# Fitting an antibody to a DUF465 helical face

The surface this binder covers is mostly helical, with a stretch of loop at the end of the chain. It belongs to the target, a DUF465 domain-containing protein from Candidatus Manganitrophaceae bacterium, and the binder is an antibody Fv. Every structure and binding outcome here is computed, not measured.

Target sequence: MMTQDSNASTILREKNYRFRSLEASHLQLEETLEGFARRELLSPKEEIQKKTVQKEKLAAKDMMEEMLRRYQDTGEVNFK

Starting binder: VH: EVQLQQSGAELVKPGASVKLSCTASGFSSSFFIIHWVKQRPEKGLEWIGRIFLVIRKTKYDPKFQDKATITADTSSNTAYLQLSSLTSEDTAVYYCAGSTYGPIDYWGQGTTLTVSS VL: DIQMTQSPASLSASVGETVTITCRASGNIRYNLAWYQQKQGKSPQLLVYNAEVLEDGVPSRFSGSGSGTQYSLKINSLQPEDFGSYYCQHLSFDSSTFGGGTKLEIK

Here is the predicted structure of the unmutated complex.
Amino acid sequence: MMTQDSNASTILREKNYRFRSLEASHLQLEETLEGFARRELLSPKEEIQKKTVQKEKLAAKDMMEEMLRRYQDTGEVNFK
Amino acid sequence: EVQLQQSGAELVKPGASVKLSCTASGFSSSFFIIHWVKQRPEKGLEWIGRIFLVIRKTKYDPKFQDKATITADTSSNTAYLQLSSLTSEDTAVYYCAGSTYGPIDYWGQGTTLTVSS
Amino acid sequence: DIQMTQSPASLSASVGETVTITCRASGNIRYNLAWYQQKQGKSPQLLVYNAEVLEDGVPSRFSGSGSGTQYSLKINSLQPEDFGSYYCQHLSFDSSTFGGGTKLEIK
């Protein structure tokens, strides 16, 4: 997730459902990756799925960081 | 852009099961969440549940926990709604609807299910 | 388990009038409220999300407001195309509940 909670992240978490949804998604993707990490062997399909989940977790983080930047720049809490 | 295409109308007998499908196309995000919504004639909308497609993780309204099963084939971006032990109360239009990170902003055309003896 | 109480269940109004539809949640939903319009025989369409943000293409005569447990949709200067059904929705990542709906009919 974020390395630090900030005042901006607290405000977005309180007032913006999209931000809350991204946080929830990121957490579920993280938990899925932890499940893969506990296994000794993954099939080729499972290795592909693991990489897909890793990519999507990073994308969710990038989107949250972009929302934080936009809030810091504009004070706007609602984004399309 | 984003389109949700649902399977065709179904006429089934009480006690049977049915599996409805919803195929998503035209979206640029892999964080797609597909919701299923029931609407009986001249009634309101009822949320059945949703699936987070990337990891096929589901959640249900408790009223539908024993009636509905949501699955997906991520290779075809298709979600399914299976309804079991059908009764006349299951006669409805069933919508699939999609969201990426927020509100439900994409709706399928609906599938009419008629349960008739 | 959030329950949504929408009122009124039905409403008759004339073109040009202003109407307000309300939704009350059984607990604090922190702006997680959307409004949908559904015309007869059609799929619902998103009007408002996050309580107050208009979806692209929605006329400015629509407005959403509220916080906590109380939310409203206001339609100023009704047009013929505004008649139909309206639903509020609470949506979280794990669950959702629709309000009971409001059927808006021409007087």

Numbering runs sequentially along each chain, and binder residues are marked heavy or light. At the start, the heavy chain reaches target Leu22, Ser25, Leu29 and Glu56, while the light chain meets target Tyr17, Arg20 and Lys80. Each mutant is made from, and compared with, the working design, meaning the best so far.

## Along the helix from target Tyr17 to Leu29

Problem: Is the mutant with heavy Phe31 to Val, heavy Ile33 to Phe and light Tyr31 to Arg a poorer binder than the starting design?

Solution: No, it is predicted to bind better, and it becomes the working design. Heavy 31 gives up its packing on target Leu29 and Glu56, light 31 leaves target Lys15, and heavy Phe33 only grazes target Ser25. The gain may lie elsewhere, since heavy Pro103 and Asp105 now rest against target Lys80.

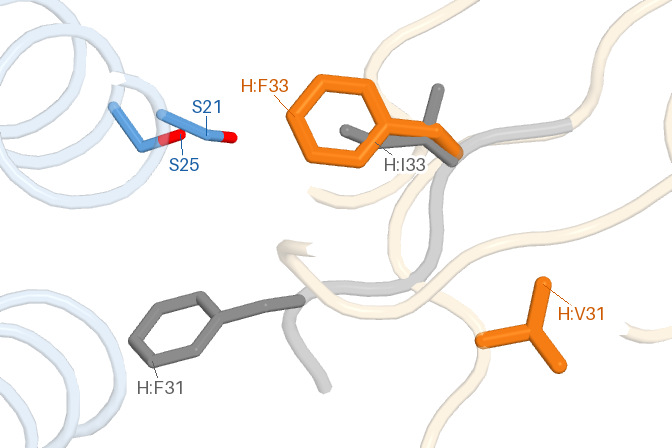
Heavy Phe31 to Val and Ile33 to Phe near target Ser21 and Ser25, with the old binder overlaid on the new pose (old side chains gray, new orange, target residues blue). These views use one predicted model apiece and draw its polar contacts as dashes; only those that persist from model to model count as bonds in the text.

Problem: Do heavy Phe33 to Val, heavy Gly102 to Arg and light Leu91 to Thr reduce binding?

Solution: Yes, predicted binding falls sharply, and no reliable pose emerges. Heavy Gly102 lies close to target Tyr17 and Arg18, where arginine may bring crowding and repulsion. Light Leu91 packs on that same tyrosine, which a small polar threonine might cover less well.

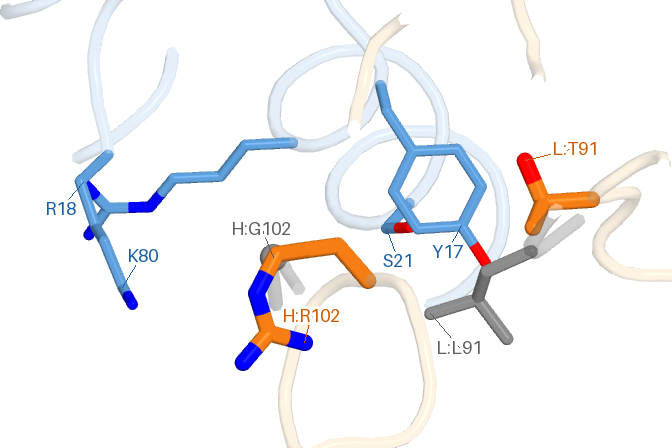
Heavy Gly102 to Arg and light Leu91 to Thr, with target Tyr17, Arg18 and Lys80.

Problem: With heavy Tyr101 to Leu, light Tyr49 to Leu and light Ser92 to Arg, is the mutant a stronger or weaker binder?

Solution: Much weaker, by prediction, and its placement is uncertain. In the working design, heavy Tyr101 lies against target Leu22, Ser25 and Met63, light Tyr49 against target Lys80, and light Ser92 makes a backbone hydrogen bond with target Tyr17. Disturbing any of these could matter.

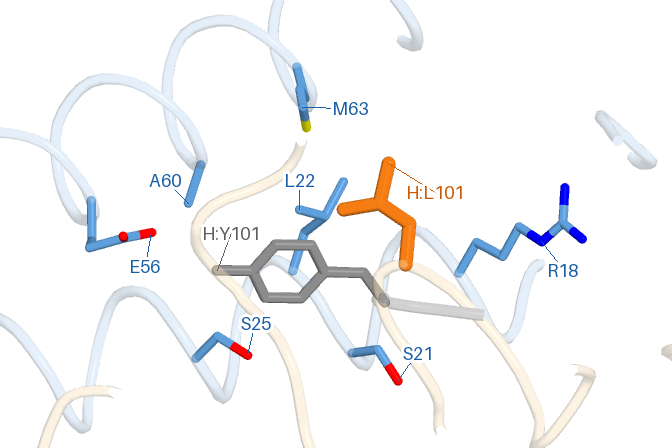
Heavy Tyr101 to Leu, with target Ser21, Leu22, Ser25 and Met63.

Problem: Do heavy Phe52 to Tyr, light Leu91 to Pro and light Ser92 to Thr make a poorer binder?

Solution: Yes, a far poorer one in the model. Heavy 52 still meets target Ser25 and Leu29, and both light positions still meet target Tyr17. Heavy Tyr101 loses its backbone hydrogen bond to target Ser21, but the contacts explain little of so large a drop.

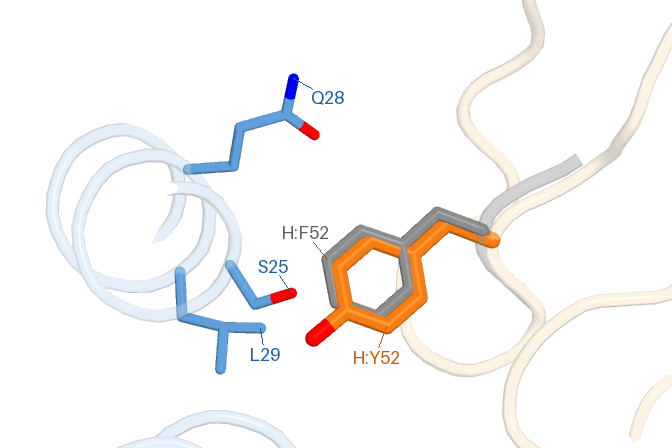
Heavy Phe52 to Tyr, with target Ser25, Gln28 and Leu29.

Problem: Do heavy Phe52 to Lys, heavy Tyr101 to Pro and light Tyr49 to Asn reduce binding?

Solution: Yes, predicted binding drops steeply, leaving no dependable pose. The edits remove the aromatic rings facing target Leu29, Leu22 and Lys80, respectively. Lysine is probably a poor partner for leucine, and proline restricts a backbone that otherwise bonds to target Ser21.

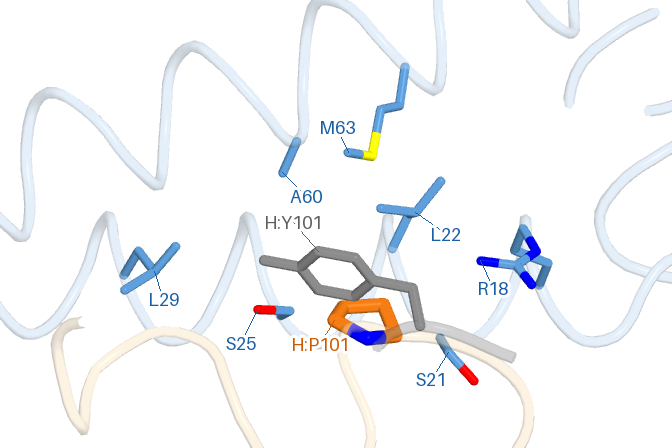
Heavy Tyr101 to Pro, with target Ser21, Leu22, Ser25 and Met63.

## The light chain around target Tyr17

Problem: Is the mutant with light Arg31 to Tyr and light Asn32 to Ser a stronger or weaker binder?

Solution: Stronger, as computed, so it becomes the working design. Light Arg31 has no lasting contact, whereas the restored tyrosine packs on target Lys15. A neutral ring plausibly suits this positively charged neighborhood. Light Ser32 keeps the asparagine's contact with target Tyr17, and its share of the gain is unknown.

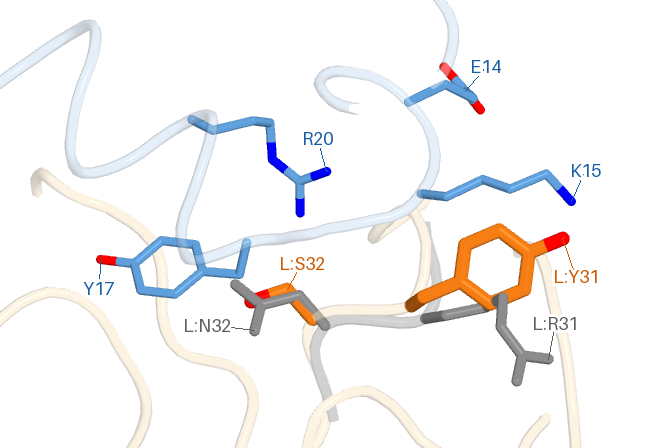
Light Asn32 to Ser and Arg31 to Tyr, with target Lys15, Tyr17 and Arg20.

Problem: Do heavy Phe33 to Ile and light Ser32 to Asn give a poorer binder?

Solution: Yes, it is predicted to be poorer. Light Asn32 adds a hydrogen bond to target Arg20, and heavy Ser30 adds one to target Glu56. However, heavy 33 shifts its faint contact from target Ser25 to Ser21, and heavy Tyr101 loses its backbone bond to target Ser21. Extra hydrogen bonds do not guarantee a better design.

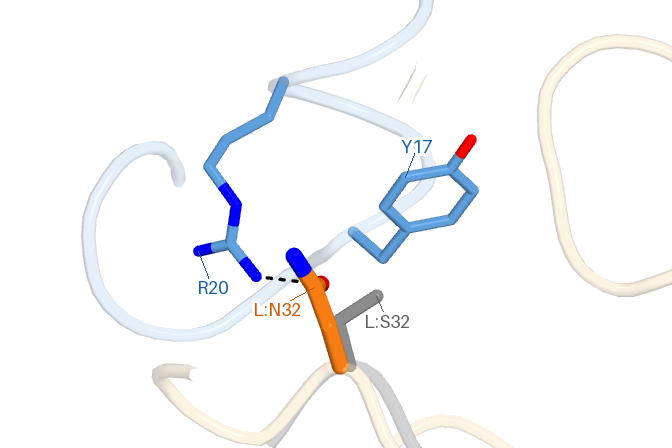
Light Ser32 to Asn, with target Tyr17 and Arg20.

Problem: Do light Ser32 to Met and light Phe93 to Asn reduce binding?

Solution: Yes, modelled binding falls greatly. Light Phe93 covers target Ala24, Ser25 and Gln28 and makes a backbone hydrogen bond with target Tyr17. Asparagine trades these for hydrogen bonds to target Ser21 and Ser25, which may not replace a ring's broad contact. Light Met32 extends to target Arg20, and heavy Tyr101 again loses its bond to target Ser21.

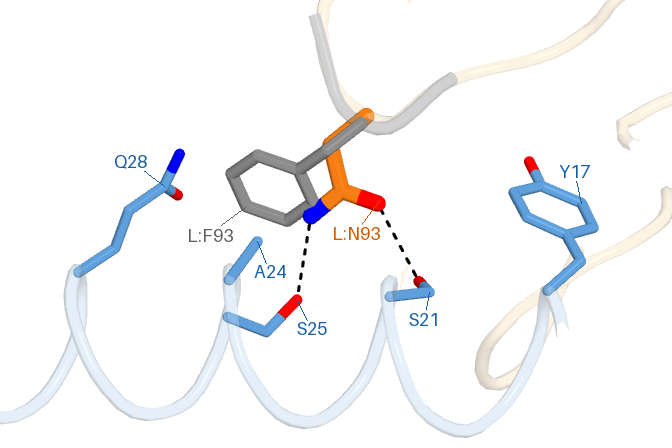
Light Phe93 to Asn, with target Ser21, Ala24, Ser25 and Gln28.

## The heavy chain around target Leu29 and Glu56

Problem: With heavy Phe32 to Pro, Val54 to Pro and Thr100 to Asp, is the mutant a stronger or weaker binder?

Solution: Stronger in the prediction, and all three edits enter the working design. Heavy 32 still grazes target Glu56, and heavy 54 still packs on it, though its backbone bond to target Gln49 goes. Heavy Asp100 brings a negative charge to the edge of target Arg18, and heavy Tyr101 gains a hydrogen bond to target Glu56. The prolines may steady their loops, but no edit can be credited alone.

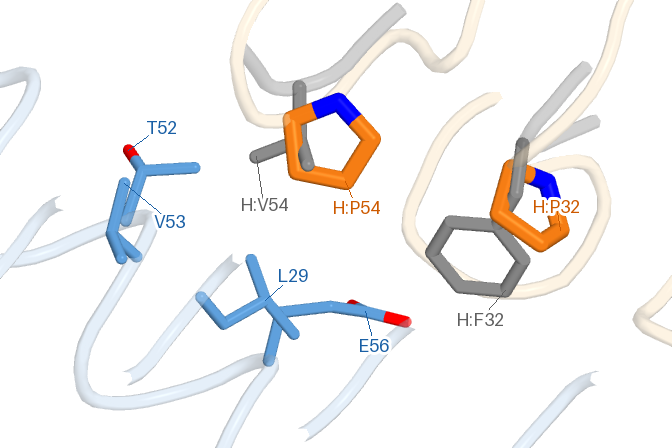
Heavy Val54 to Pro and Phe32 to Pro, with target Leu29, Val53 and Glu56.

Problem: Is the mutant with heavy Tyr101 to Gly, light Tyr49 to Arg and light Leu91 to Ile a poorer binder?

Solution: Yes, it is expected to bind less well. Heavy Gly101 keeps the backbone bond to target Ser21 but cannot reach target Leu22, Ser25, Glu56 or Met63. Light 49 and heavy Pro103 and Asp105 all release target Lys80, while light Ile91 stays on target Tyr17. A new salt bridge between heavy Asp100 and target Arg18 apparently falls short of compensating.

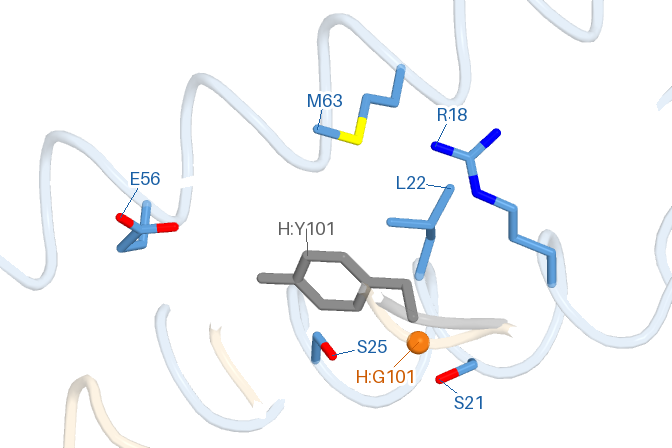
Heavy Tyr101 to Gly, with target Leu22, Ser25, Glu56 and Met63.

Problem: Do heavy Phe52 to Ser, Pro54 to Leu and Ile55 to His reduce binding?

Solution: Yes, the predicted loss is large. Heavy Leu54 stays against target Glu56, but heavy 52 leaves target Ser25 and Leu29, and heavy 55 leaves target Thr32. Their polar replacements only skim the target, suggesting that this patch needs nonpolar cover.

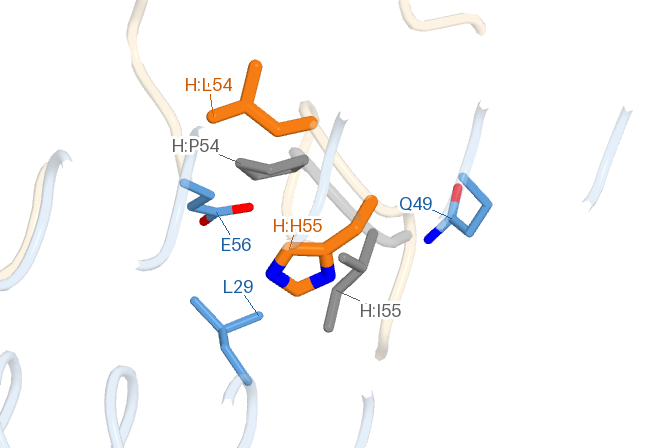
Heavy Ile55 to His and Pro54 to Leu near target Leu29, Gln49 and Glu56, with the old binder overlaid on the new pose.

Problem: Do heavy Phe52 to Trp and Gly102 to Asn make a stronger or weaker binder?

Solution: A far weaker one, as modelled. Heavy Trp52 adds target Gln28 to its contacts, and heavy Asn102 presses on target Arg18. Yet heavy Tyr101 loses its backbone bond to target Ser21, and heavy Pro103 leaves target Lys80. The added bulk may displace CDR-H3.

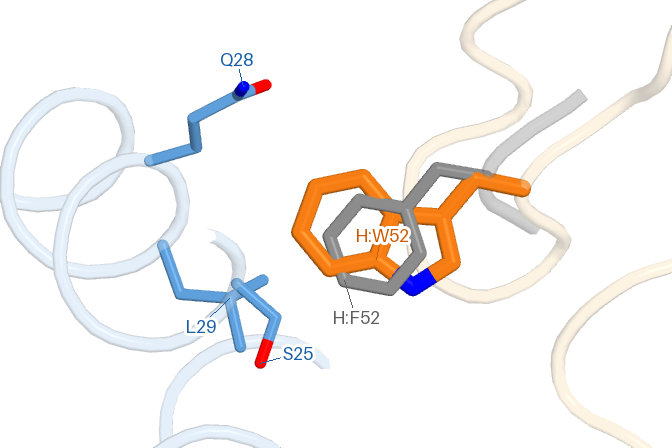
Heavy Phe52 to Trp, with target Ser25, Gln28 and Leu29.

Problem: Is the mutant with heavy Phe52 to His, heavy Tyr101 to Phe and light Tyr31 to Asp a poorer binder?

Solution: Yes, it is computed to be poorer. Heavy Phe101 retains the tyrosine's packing but lacks the hydroxyl to bond with target Glu56. Heavy His52 loses target Leu29, and light Asp31 exchanges target Lys15 for a glancing contact with target Arg20. Each loss could contribute.

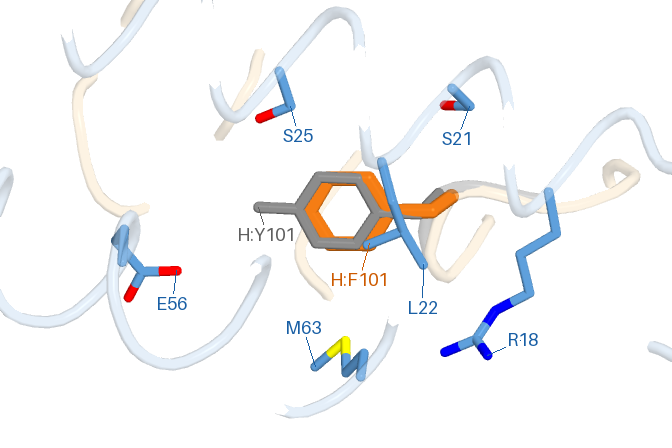
Heavy Tyr101 to Phe, with target Leu22, Ser25, Glu56 and Met63.

## CDR-H3, CDR-L3 and their neighbors

Problem: Do heavy Tyr101 to Met, heavy Gly102 to Arg and light Ser92 to Lys reduce binding?

Solution: Yes, severely in the model. Heavy Met101 holds target Leu22 and Ser25 but loses target Ser21, Glu56 and Met63. Heavy Arg102 sits against target Arg18, where the like charges probably repel, and light Lys92 gives up the backbone bond with target Tyr17.

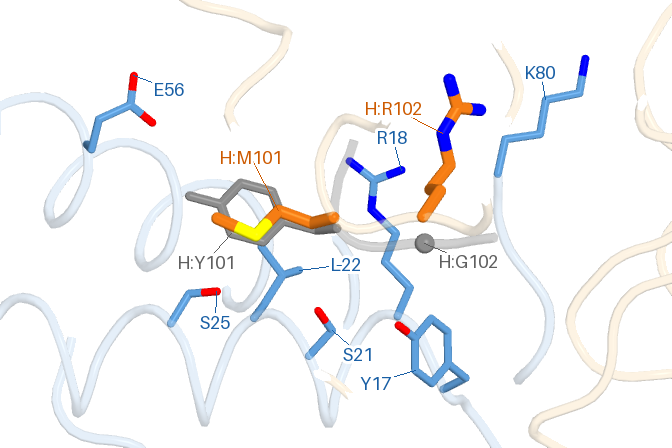
Heavy Tyr101 to Met and Gly102 to Arg, with target Arg18, Leu22, Ser25 and Glu56.

Problem: With heavy Phe33 to Gly, Pro54 to Leu and Tyr101 to Glu, is the mutant a stronger or weaker binder?

Solution: Much weaker, by prediction. Heavy Leu54 gains target Gln49, Thr52 and Val53, but heavy Gly33 loses touch with the target and heavy Glu101 retains only target Leu22. A carboxylate seems ill suited to a greasy site bordered by target Glu56.

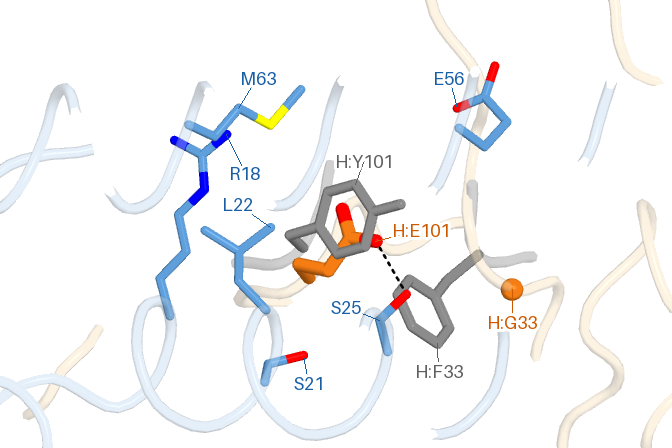
Heavy Tyr101 to Glu and Phe33 to Gly, with target Leu22, Ser25, Glu56 and Met63.

Problem: Do heavy Phe33 to Tyr, heavy Gly102 to Ile and light Leu91 to Val give a poorer binder?

Solution: Yes, predicted binding is poorer. Heavy Tyr33 gains a hydrogen bond to target Ser25, and light Val91 remains on target Tyr17. As heavy Ile102 meets target Arg18, however, heavy Pro103 and Asp105 stop packing on target Lys80. Even an uncharged side chain at heavy 102 seems to shift the loop.

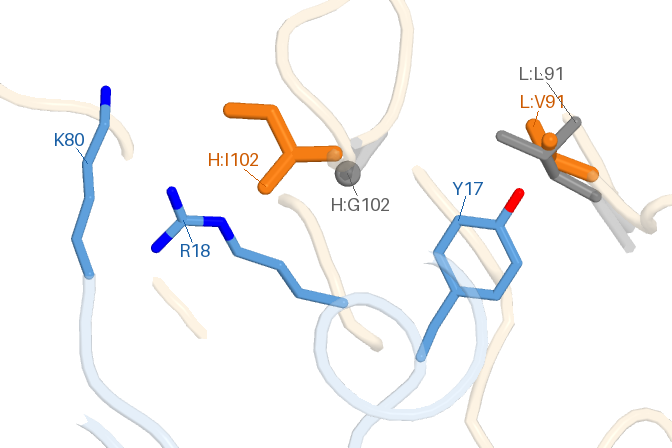
Heavy Gly102 to Ile and light Leu91 to Val, with target Tyr17, Arg18 and Lys80.

Problem: Do heavy Pro54 to Gly, heavy Asp105 to Val and light Phe93 to Ile reduce binding?

Solution: Yes, they reduce it in the model. Heavy Val105 cannot form the aspartate's salt bridge with target Lys80, and heavy Gly54 only brushes target Glu56 and its neighbors. Light Ile93 keeps target Ala24 but loses target Tyr17, Ser25 and Gln28.

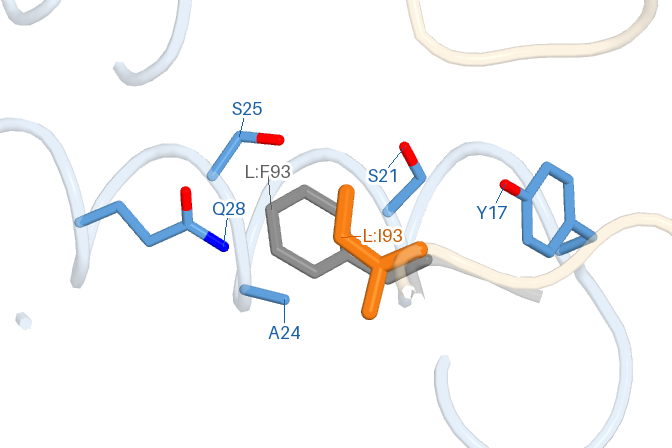
Light Phe93 to Ile, with target Tyr17, Ala24, Ser25 and Gln28.

Problem: Is the mutant with heavy Lys57 to Ser, heavy Gly102 to Ile and light Phe93 to Leu a stronger or weaker binder?

Solution: Far weaker, as computed. Heavy Ser57 no longer reaches target Gln28, and light Leu93 covers only target Ala24, suggesting that greasiness alone cannot replace the ring. Heavy Ile102 again meets target Arg18, while CDR-H3 loses its backbone bond to target Ser21 and its packing on target Lys80.

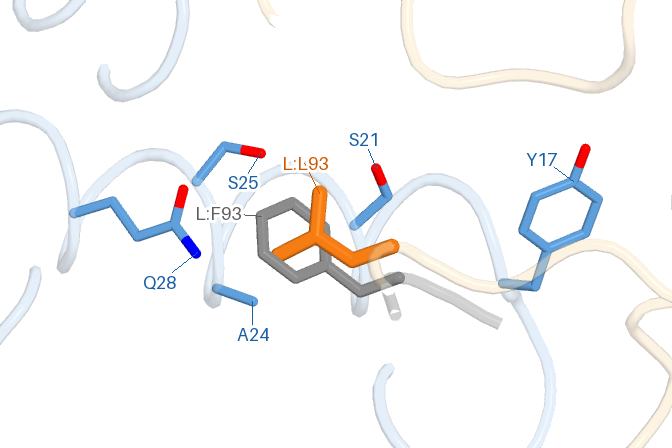
Light Phe93 to Leu, with target Tyr17, Ala24, Ser25 and Gln28.

## The whole interface

The best design carries heavy Phe31 to Val, Phe32 to Pro, Ile33 to Phe, Val54 to Pro and Thr100 to Asp, plus light Asn32 to Ser. It is predicted to bind far better than the start, with a confidently modelled interface.

Final binder: VH: EVQLQQSGAELVKPGASVKLSCTASGFSSSVPFIHWVKQRPEKGLEWIGRIFLPIRKTKYDPKFQDKATITADTSSNTAYLQLSSLTSEDTAVYYCAGSDYGPIDYWGQGTTLTVSS VL: DIQMTQSPASLSASVGETVTITCRASGNIRYSLAWYQQKQGKSPQLLVYNAEVLEDGVPSRFSGSGSGTQYSLKINSLQPEDFGSYYCQHLSFDSSTFGGGTKLEIK

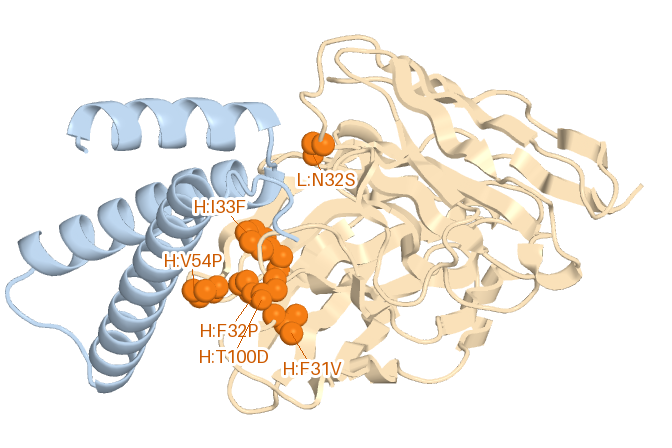
The final complex, with the target pale blue, the binder pale orange and side chains that differ from the start as orange spheres.

Because every mutant combines edits, the preferences at single positions are inferences. The predictions favor aromatic rings along the target's helices: heavy Tyr101 on target Leu22 and Met63 with a hydrogen bond to target Glu56, heavy Phe52 on target Ser25 and Leu29, light Phe93 across target Ala24 to Gln28, and light Tyr31 on target Lys15. Heavy Phe33, Pro54, Ile55 and Lys57 fill in around them.

Target Tyr17 appears best served by light Leu91 and small serines at light 32 and 92. Target Lys80 favors acidic partners, heavy Asp105 and light Glu55, with packing from light Tyr49 and heavy Pro103.

The predictions argue against any of the tested replacements for heavy Gly102, positive charge beside target Arg18, and trading well-seated rings for polar or aliphatic side chains. Added contacts tend not to help when they come at the cost of CDR-H3's hold on target Ser21 or Lys80.